# Mutating a nanobody against a helix-turn-helix DNA binding domain protein

A tryptophan, set in a loop between helices, was the landmark of the binding site on the target, a helix-turn-helix DNA binding domain protein. The binder was a nanobody, numbered here sequentially along its chain. All structures and changes in binding came from computation rather than experiment.

Target sequence: MTPRAGDLVKVRDPFDRRRRIVARVDRVVRSQTAANVRDVLVLEGIDGTFGMRDVVEILGEPTHEETPAAFEALRVLWTASARQVAEHLNISISAARRQLKTLEGRGVVTSRRVTGYSDWGRMTTITEYMLTPAYAKAEVLETIPQMIDELGPYEARRAAMQYGITHEEYLTAKESKRWEDR

Starting nanobody: EVQLVESGGGLVQPGGSLRLSCAASGRISFFRSSGWYRQAPGKGRELVAGINRSGSDTGYADSVKGRFTISRDNAKNTLYLQMNSLRPEDTAVYYCAFSIRAILPVDEEDYNYWGQGTLVTVSS

That tryptophan, Trp78, and a helical stretch from Thr143 to Leu151 met the nanobody's CDR1, while CDR3 lay against strands bearing the target's Arg112, Val114 to Tyr117, Ile126 and Glu128. Each mutant was made from the running best, initially the starting nanobody, and compared with it.

## 1. p.Val106Ile

Introduced into the running best, p.Val106Ile produced a predicted loss in binding. Val106, in CDR3, had formed a backbone-to-backbone hydrogen bond with the target's Thr115 and packed against Thr115, Gly116, Tyr117 and Met123. The mutant could not be placed reliably on the target, suggesting little room for even one more carbon.

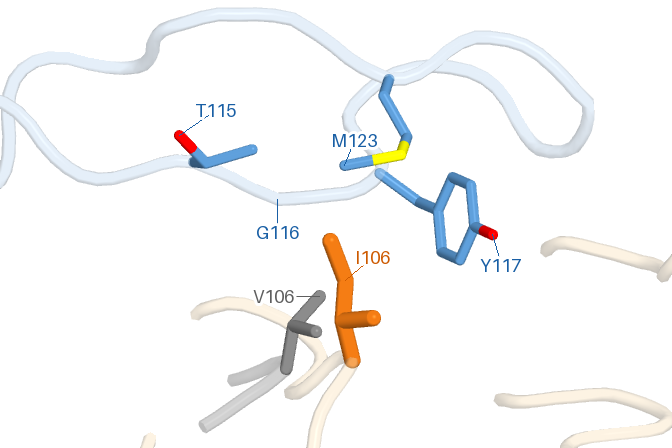
The p.Val106Ile mutation beside target Thr115, Gly116, Tyr117 and Met123, with the old side chain gray, the new one orange and the target's residues blue. Throughout, dashed lines are the polar contacts of just the one model drawn; the text counts only contacts that most of the models share.

## 2. p.Arg27Lys, p.Ile28Tyr and p.Ile103Trp

When p.Arg27Lys, p.Ile28Tyr and p.Ile103Trp were introduced together, binding was predicted to weaken. In CDR1, Arg27 had rested on the target's Glu150 and Ile28 had grazed it. In CDR3, Ile103 had nestled among the target's Ala80, Ser81, Val114, Ile126 and Glu128. Tryptophan may have overfilled that space, but no dependable model emerged and no single mutation could be blamed.

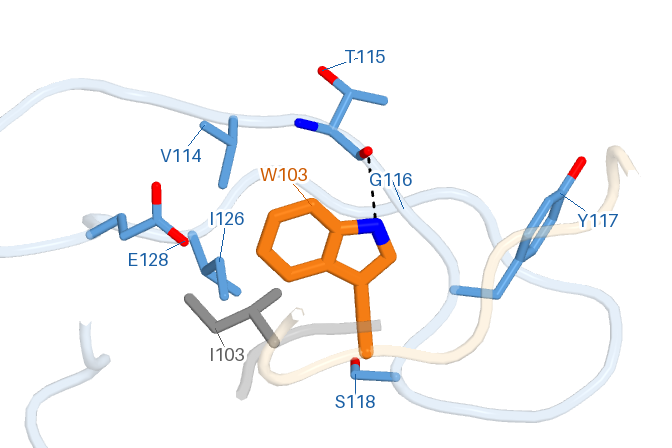
The p.Ile103Trp mutation near target Val114, Ile126 and Glu128.

## 3. p.Arg53Lys, p.Ile103Phe and p.Leu104Phe

In comparison to the running best, the binder carrying p.Arg53Lys, p.Ile103Phe and p.Leu104Phe showed a loss of predicted affinity. Arg53, in CDR2, had made no lasting contact, whereas Leu104 had leaned on the target's Tyr117. The mutant's position was uncertain; an aromatic ring at 103 was again one possible cause.

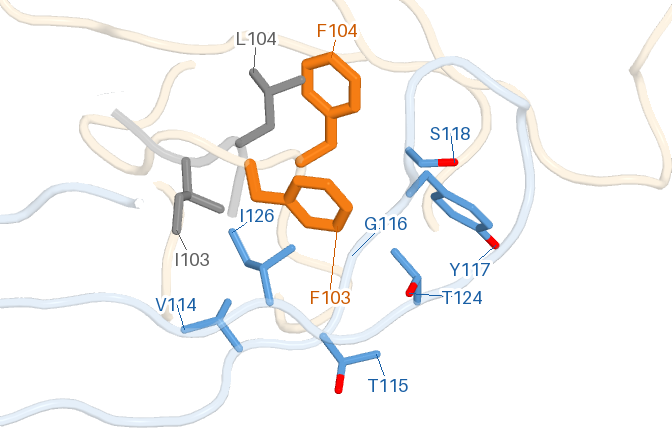
The p.Ile103Phe and p.Leu104Phe mutations near target Val114, Tyr117 and Ile126.

## 4. p.Ser54Asp, p.Ile103Leu and p.Tyr111Arg

Introduced into the running best, p.Ser54Asp, p.Ile103Leu and p.Tyr111Arg lowered predicted binding, again without a trustworthy complex. Neither Ser54 in CDR2 nor Tyr111 in CDR3 had touched the target consistently. Leucine matches isoleucine in size but branches farther from the backbone, so shape may have mattered at 103, although the added charges could also have contributed.

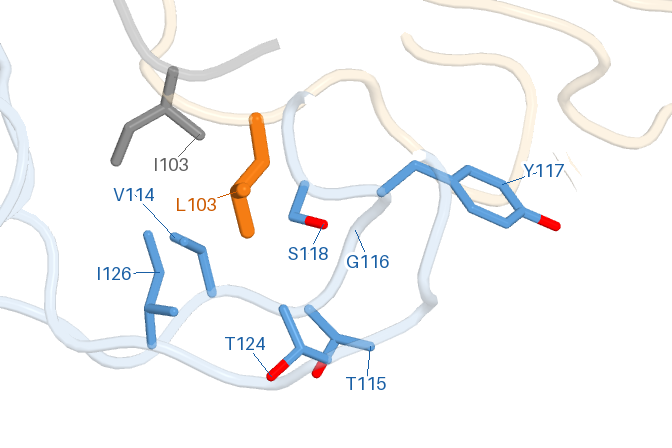
The p.Ile103Leu mutation near target Val114, Tyr117 and Ile126.

## 5. p.Ile103Met

When p.Ile103Met was introduced alone, binding was expected to weaken. Isoleucine's packing around the target's Val114 and Ile126 gave way to an unresolved arrangement. Methionine is hydrophobic but long and unbranched, so this position appeared to need a compact side chain branched at the β-carbon.

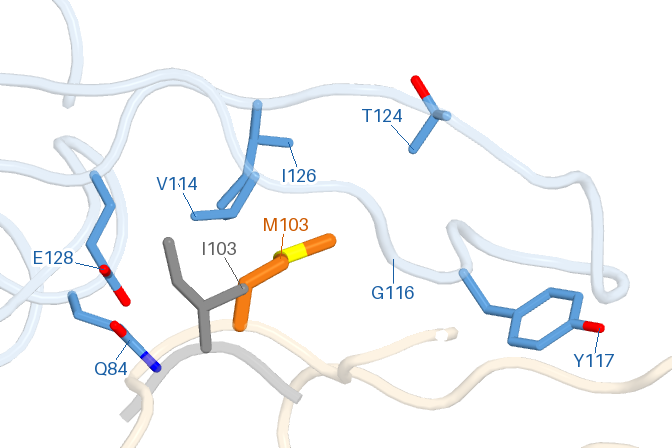
The p.Ile103Met mutation near target Gln84, Val114, Ile126 and Glu128.

## 6. p.Pro105Ser

In comparison to the running best, the binder carrying p.Pro105Ser showed a gain in predicted affinity and was carried forward. Pro105, in CDR3, had brushed the target's Thr115, and serine lightly touched Val114 and Gly116 as well. Elsewhere, the binder's Ala61 and Tyr113 gained hydrogen bonds to the target's Tyr117 and Leu151 backbone, respectively, while Val106 lost its packing on Gly116. Removing proline's ring may have let the loop settle differently.

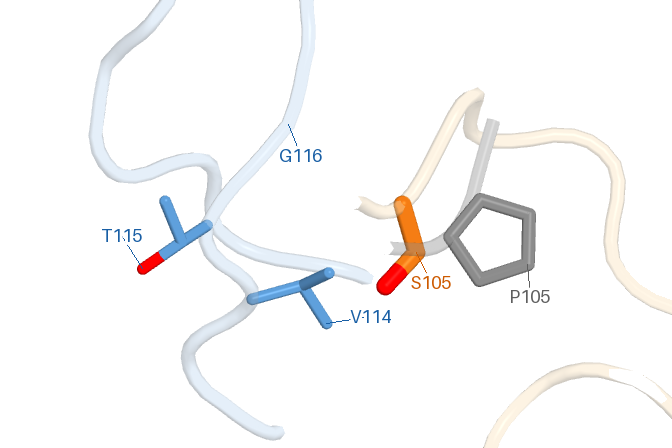
The p.Pro105Ser mutation beside target Val114, Thr115 and Gly116.

## 7. p.Arg101His

Introduced into the running best, p.Arg101His reduced computed binding. Arg101, in CDR3, had formed a salt bridge with the target's Glu128 and packed against the like-charged target Arg112. Histidine, shorter and mostly neutral, kept a hydrogen bond and packing with Glu128 but lost the ion pair. The salt bridge was probably worth more than relief from the neighbouring positive charge.

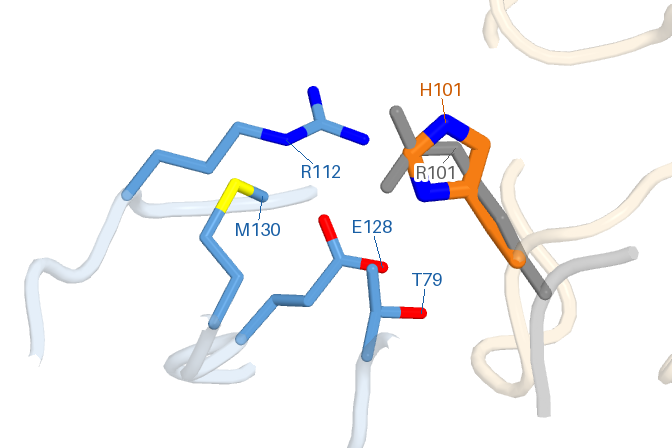
The p.Arg101His mutation near target Thr79, Arg112, Glu128 and Met130.

## 8. p.Ala102Gly, p.Ile103Val and p.Tyr113Gln

When the CDR3 mutations p.Ala102Gly, p.Ile103Val and p.Tyr113Gln were introduced, binding was predicted to improve greatly, and all were retained. The backbone of Ala102 had hydrogen-bonded to the target's Gln84; that of glycine reached Thr79 too. Val103 kept the β-branch and the packing on Ser81 and Glu128, touching Val114 in place of Ile126. Gln113 preserved the hydrogen bond to the target's Leu151 backbone without tyrosine's packing. Smaller residues may have seated the loop better, but their individual contributions were not separated.

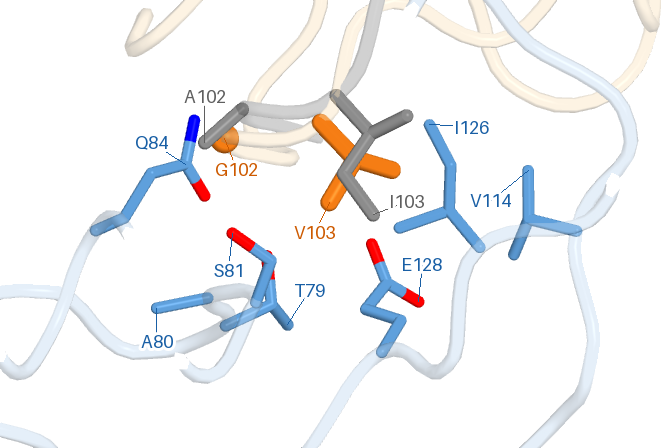
The p.Ile103Val and p.Ala102Gly mutations among target Thr79, Ser81, Gln84, Val114 and Glu128.

## 9. p.Phe30Leu, p.Arg32Tyr and p.Val106Trp

In comparison to the running best, the binder carrying p.Phe30Leu, p.Arg32Tyr and p.Val106Trp showed a large loss of predicted affinity. In CDR1, Phe30 had packed against the target's Trp78, Thr143, Gln146, Met147 and Glu150, while Arg32 had lain on Trp78 and hydrogen-bonded to the Leu77 backbone. With these and the strand contact at Val106 altered together, no credible complex was found and the cause remained open.

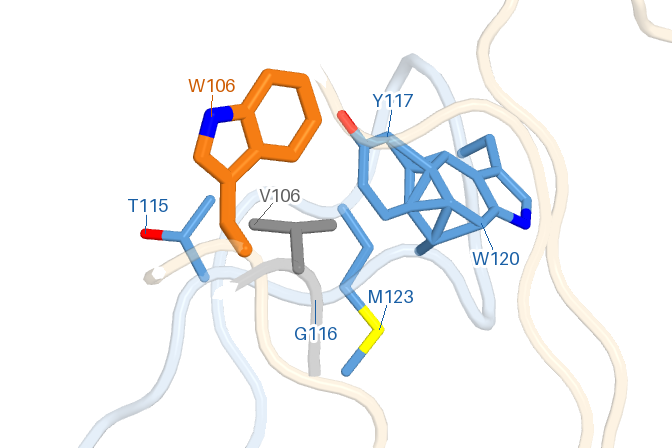
The p.Val106Trp mutation near target Thr115, Tyr117, Trp120 and Met123.

## 10. p.Phe30Trp, p.Asp57Pro and p.Tyr111Asp

Introduced into the running best, p.Phe30Trp, p.Asp57Pro and p.Tyr111Asp produced a steep fall in predicted binding and no reliable placement. Asp57, in CDR2, had made a salt bridge with the target's Arg83 and a hydrogen bond with Gln84, which proline's side chain cannot supply. The backbone of Tyr111 had bonded to the target's Arg158. Tryptophan may also have crowded the space Phe30 had filled, though none of these effects was isolated.

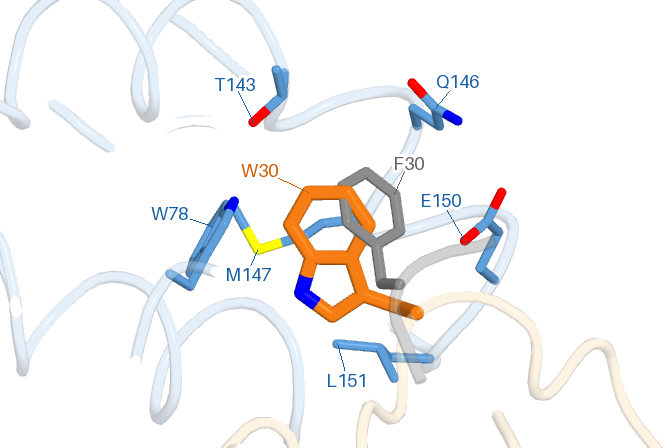
The p.Phe30Trp mutation among target Trp78, Thr143, Gln146, Met147 and Glu150.

## 11. p.Gly102Ala, p.Val103Ile and p.Ser105Pro

When p.Gly102Ala, p.Val103Ile and p.Ser105Pro restored the original CDR3 residues at these positions, binding was predicted to weaken sharply. Local contacts explained little: Ala102 kept the bonds to the target's Thr79 and Gln84, Ile103 added packing on Ala80 and Ile126, and Pro105 gave up only glancing contacts. Elsewhere, the binder's Leu47 and Arg101 lost hydrogen bonds to the target's Tyr117 and Gln162, respectively. Gln113 remained, so it could not sustain the earlier gains alone.

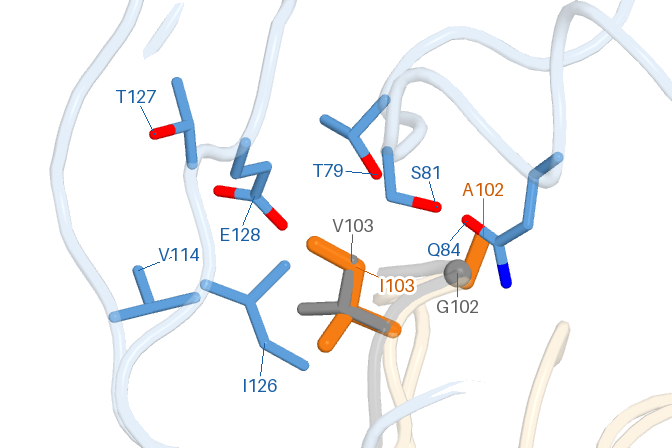
The p.Val103Ile and p.Gly102Ala mutations among target Thr79, Gln84, Val114 and Ile126.

## 12. p.Asn112Asp

In comparison to the running best, the binder carrying p.Asn112Asp showed lower predicted affinity. Its CDR3 asparagine had hydrogen-bonded to and packed against the target's Glu155, whereas aspartate only grazed Leu151. Replacing a hydrogen-bond donor with a negative charge probably made the glutamate a repellent neighbour.

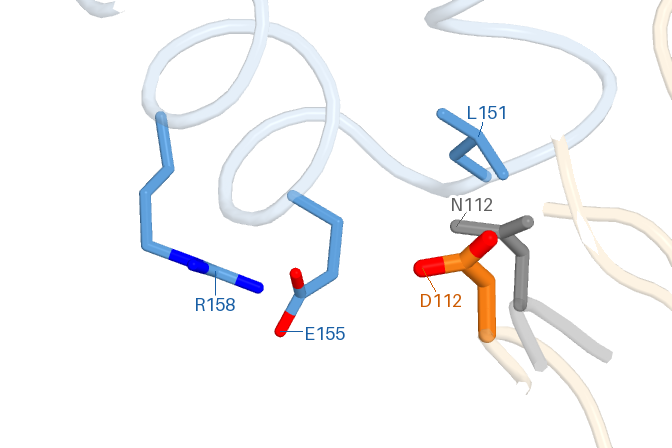
The p.Asn112Asp mutation near target Leu151, Glu155 and Arg158.

## 13. p.Asp110Arg

Introduced into the running best, p.Asp110Arg produced a predicted gain in binding and was kept. Asp110, in CDR3, had formed a salt bridge with the target's Arg112; arginine paired with Glu128 instead, despite lying near Arg112's like charge. The binder's Arg101 lost packing on both residues and Leu104 lost a backbone bond to Tyr117, but framework Ala61 and Asp62 gained contacts with the target's Tyr117 and Gly121. The benefit may have come from the new ion pair, this wider adjustment, or both.

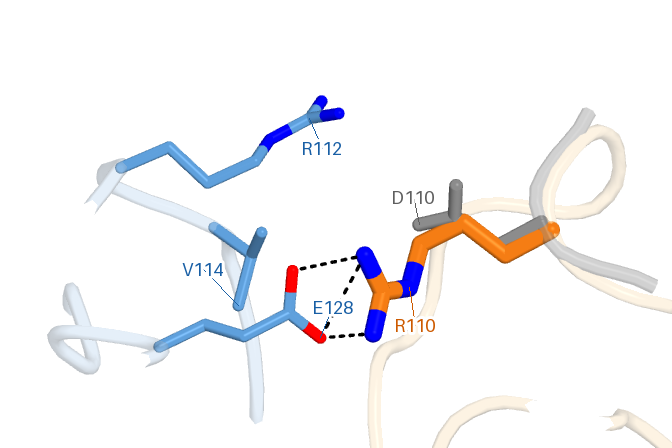
The p.Asp110Arg mutation near target Arg112, Val114 and Glu128.

## 14. p.Val106Gln

When p.Val106Gln was introduced into the binder, binding was expected to weaken substantially. The backbone bond to the target's Thr115 survived, but packing moved from Thr115, Gly116 and Tyr117 to Met123, and the binder's Asp62 lost its bond to Gly121. Together with the isoleucine result, this suggested that the strand suited valine's small size as well as its hydrophobicity.

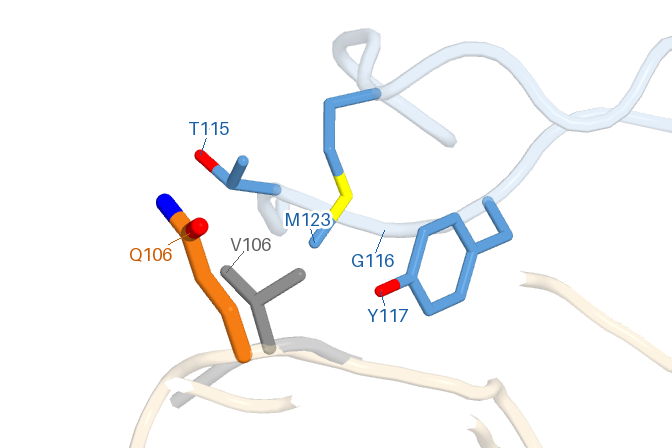
The p.Val106Gln mutation beside target Thr115, Gly116, Tyr117 and Met123.

## 15. p.Leu104Phe

In comparison to the running best, the binder carrying p.Leu104Phe showed essentially no change in predicted affinity and was not adopted. Leu104 had by now only skimmed the target's Gln84, Thr115 to Tyr117 and Ile126, and phenylalanine just reached Gln84. So loosely engaged a position probably had little to gain or lose.

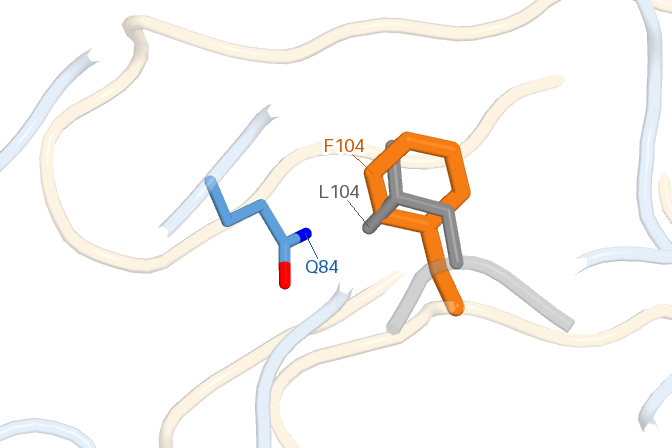
The p.Leu104Phe mutation near target Gln84.

## Conclusions

The best design was mutant 13, carrying p.Ala102Gly, p.Ile103Val, p.Pro105Ser, p.Asp110Arg and p.Tyr113Gln. It was predicted to bind far better than the starting nanobody, through a confidently modelled interface.

Final nanobody: EVQLVESGGGLVQPGGSLRLSCAASGRISFFRSSGWYRQAPGKGRELVAGINRSGSDTGYADSVKGRFTISRDNAKNTLYLQMNSLRPEDTAVYYCAFSIRGVLSVDEERYNQWGQGTLVTVSS

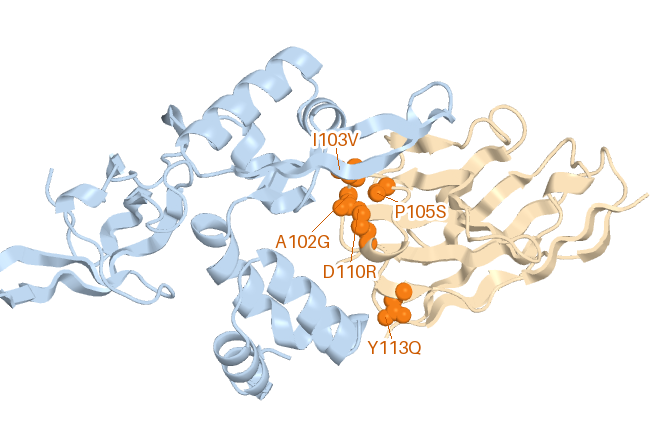
The final complex, with the target pale blue, the binder pale orange and side chains that differ from the start shown as orange spheres.

The predictions favored a compact CDR3 against the target's strands: valine at binder position 106 along Thr115 to Tyr117, and a small β-branched residue at 103 beside Val114 and Ile126, with Gly102 and Ser105 nearby. They also favored arginines at binder positions 101 and 110 facing the target's Glu128, and a neutral hydrogen-bond donor at binder position 112 facing Glu155. The binder's Phe30 and Arg32 against Trp78, and Asp57 against Gln84, also carried the modelled interface, although they were never mutated singly.

The predictions disfavored long or bulky side chains at binder position 103, anything larger than valine at 106, proline at 105, loss of the positive charge at 101 and an acidic residue opposite the target's Glu155.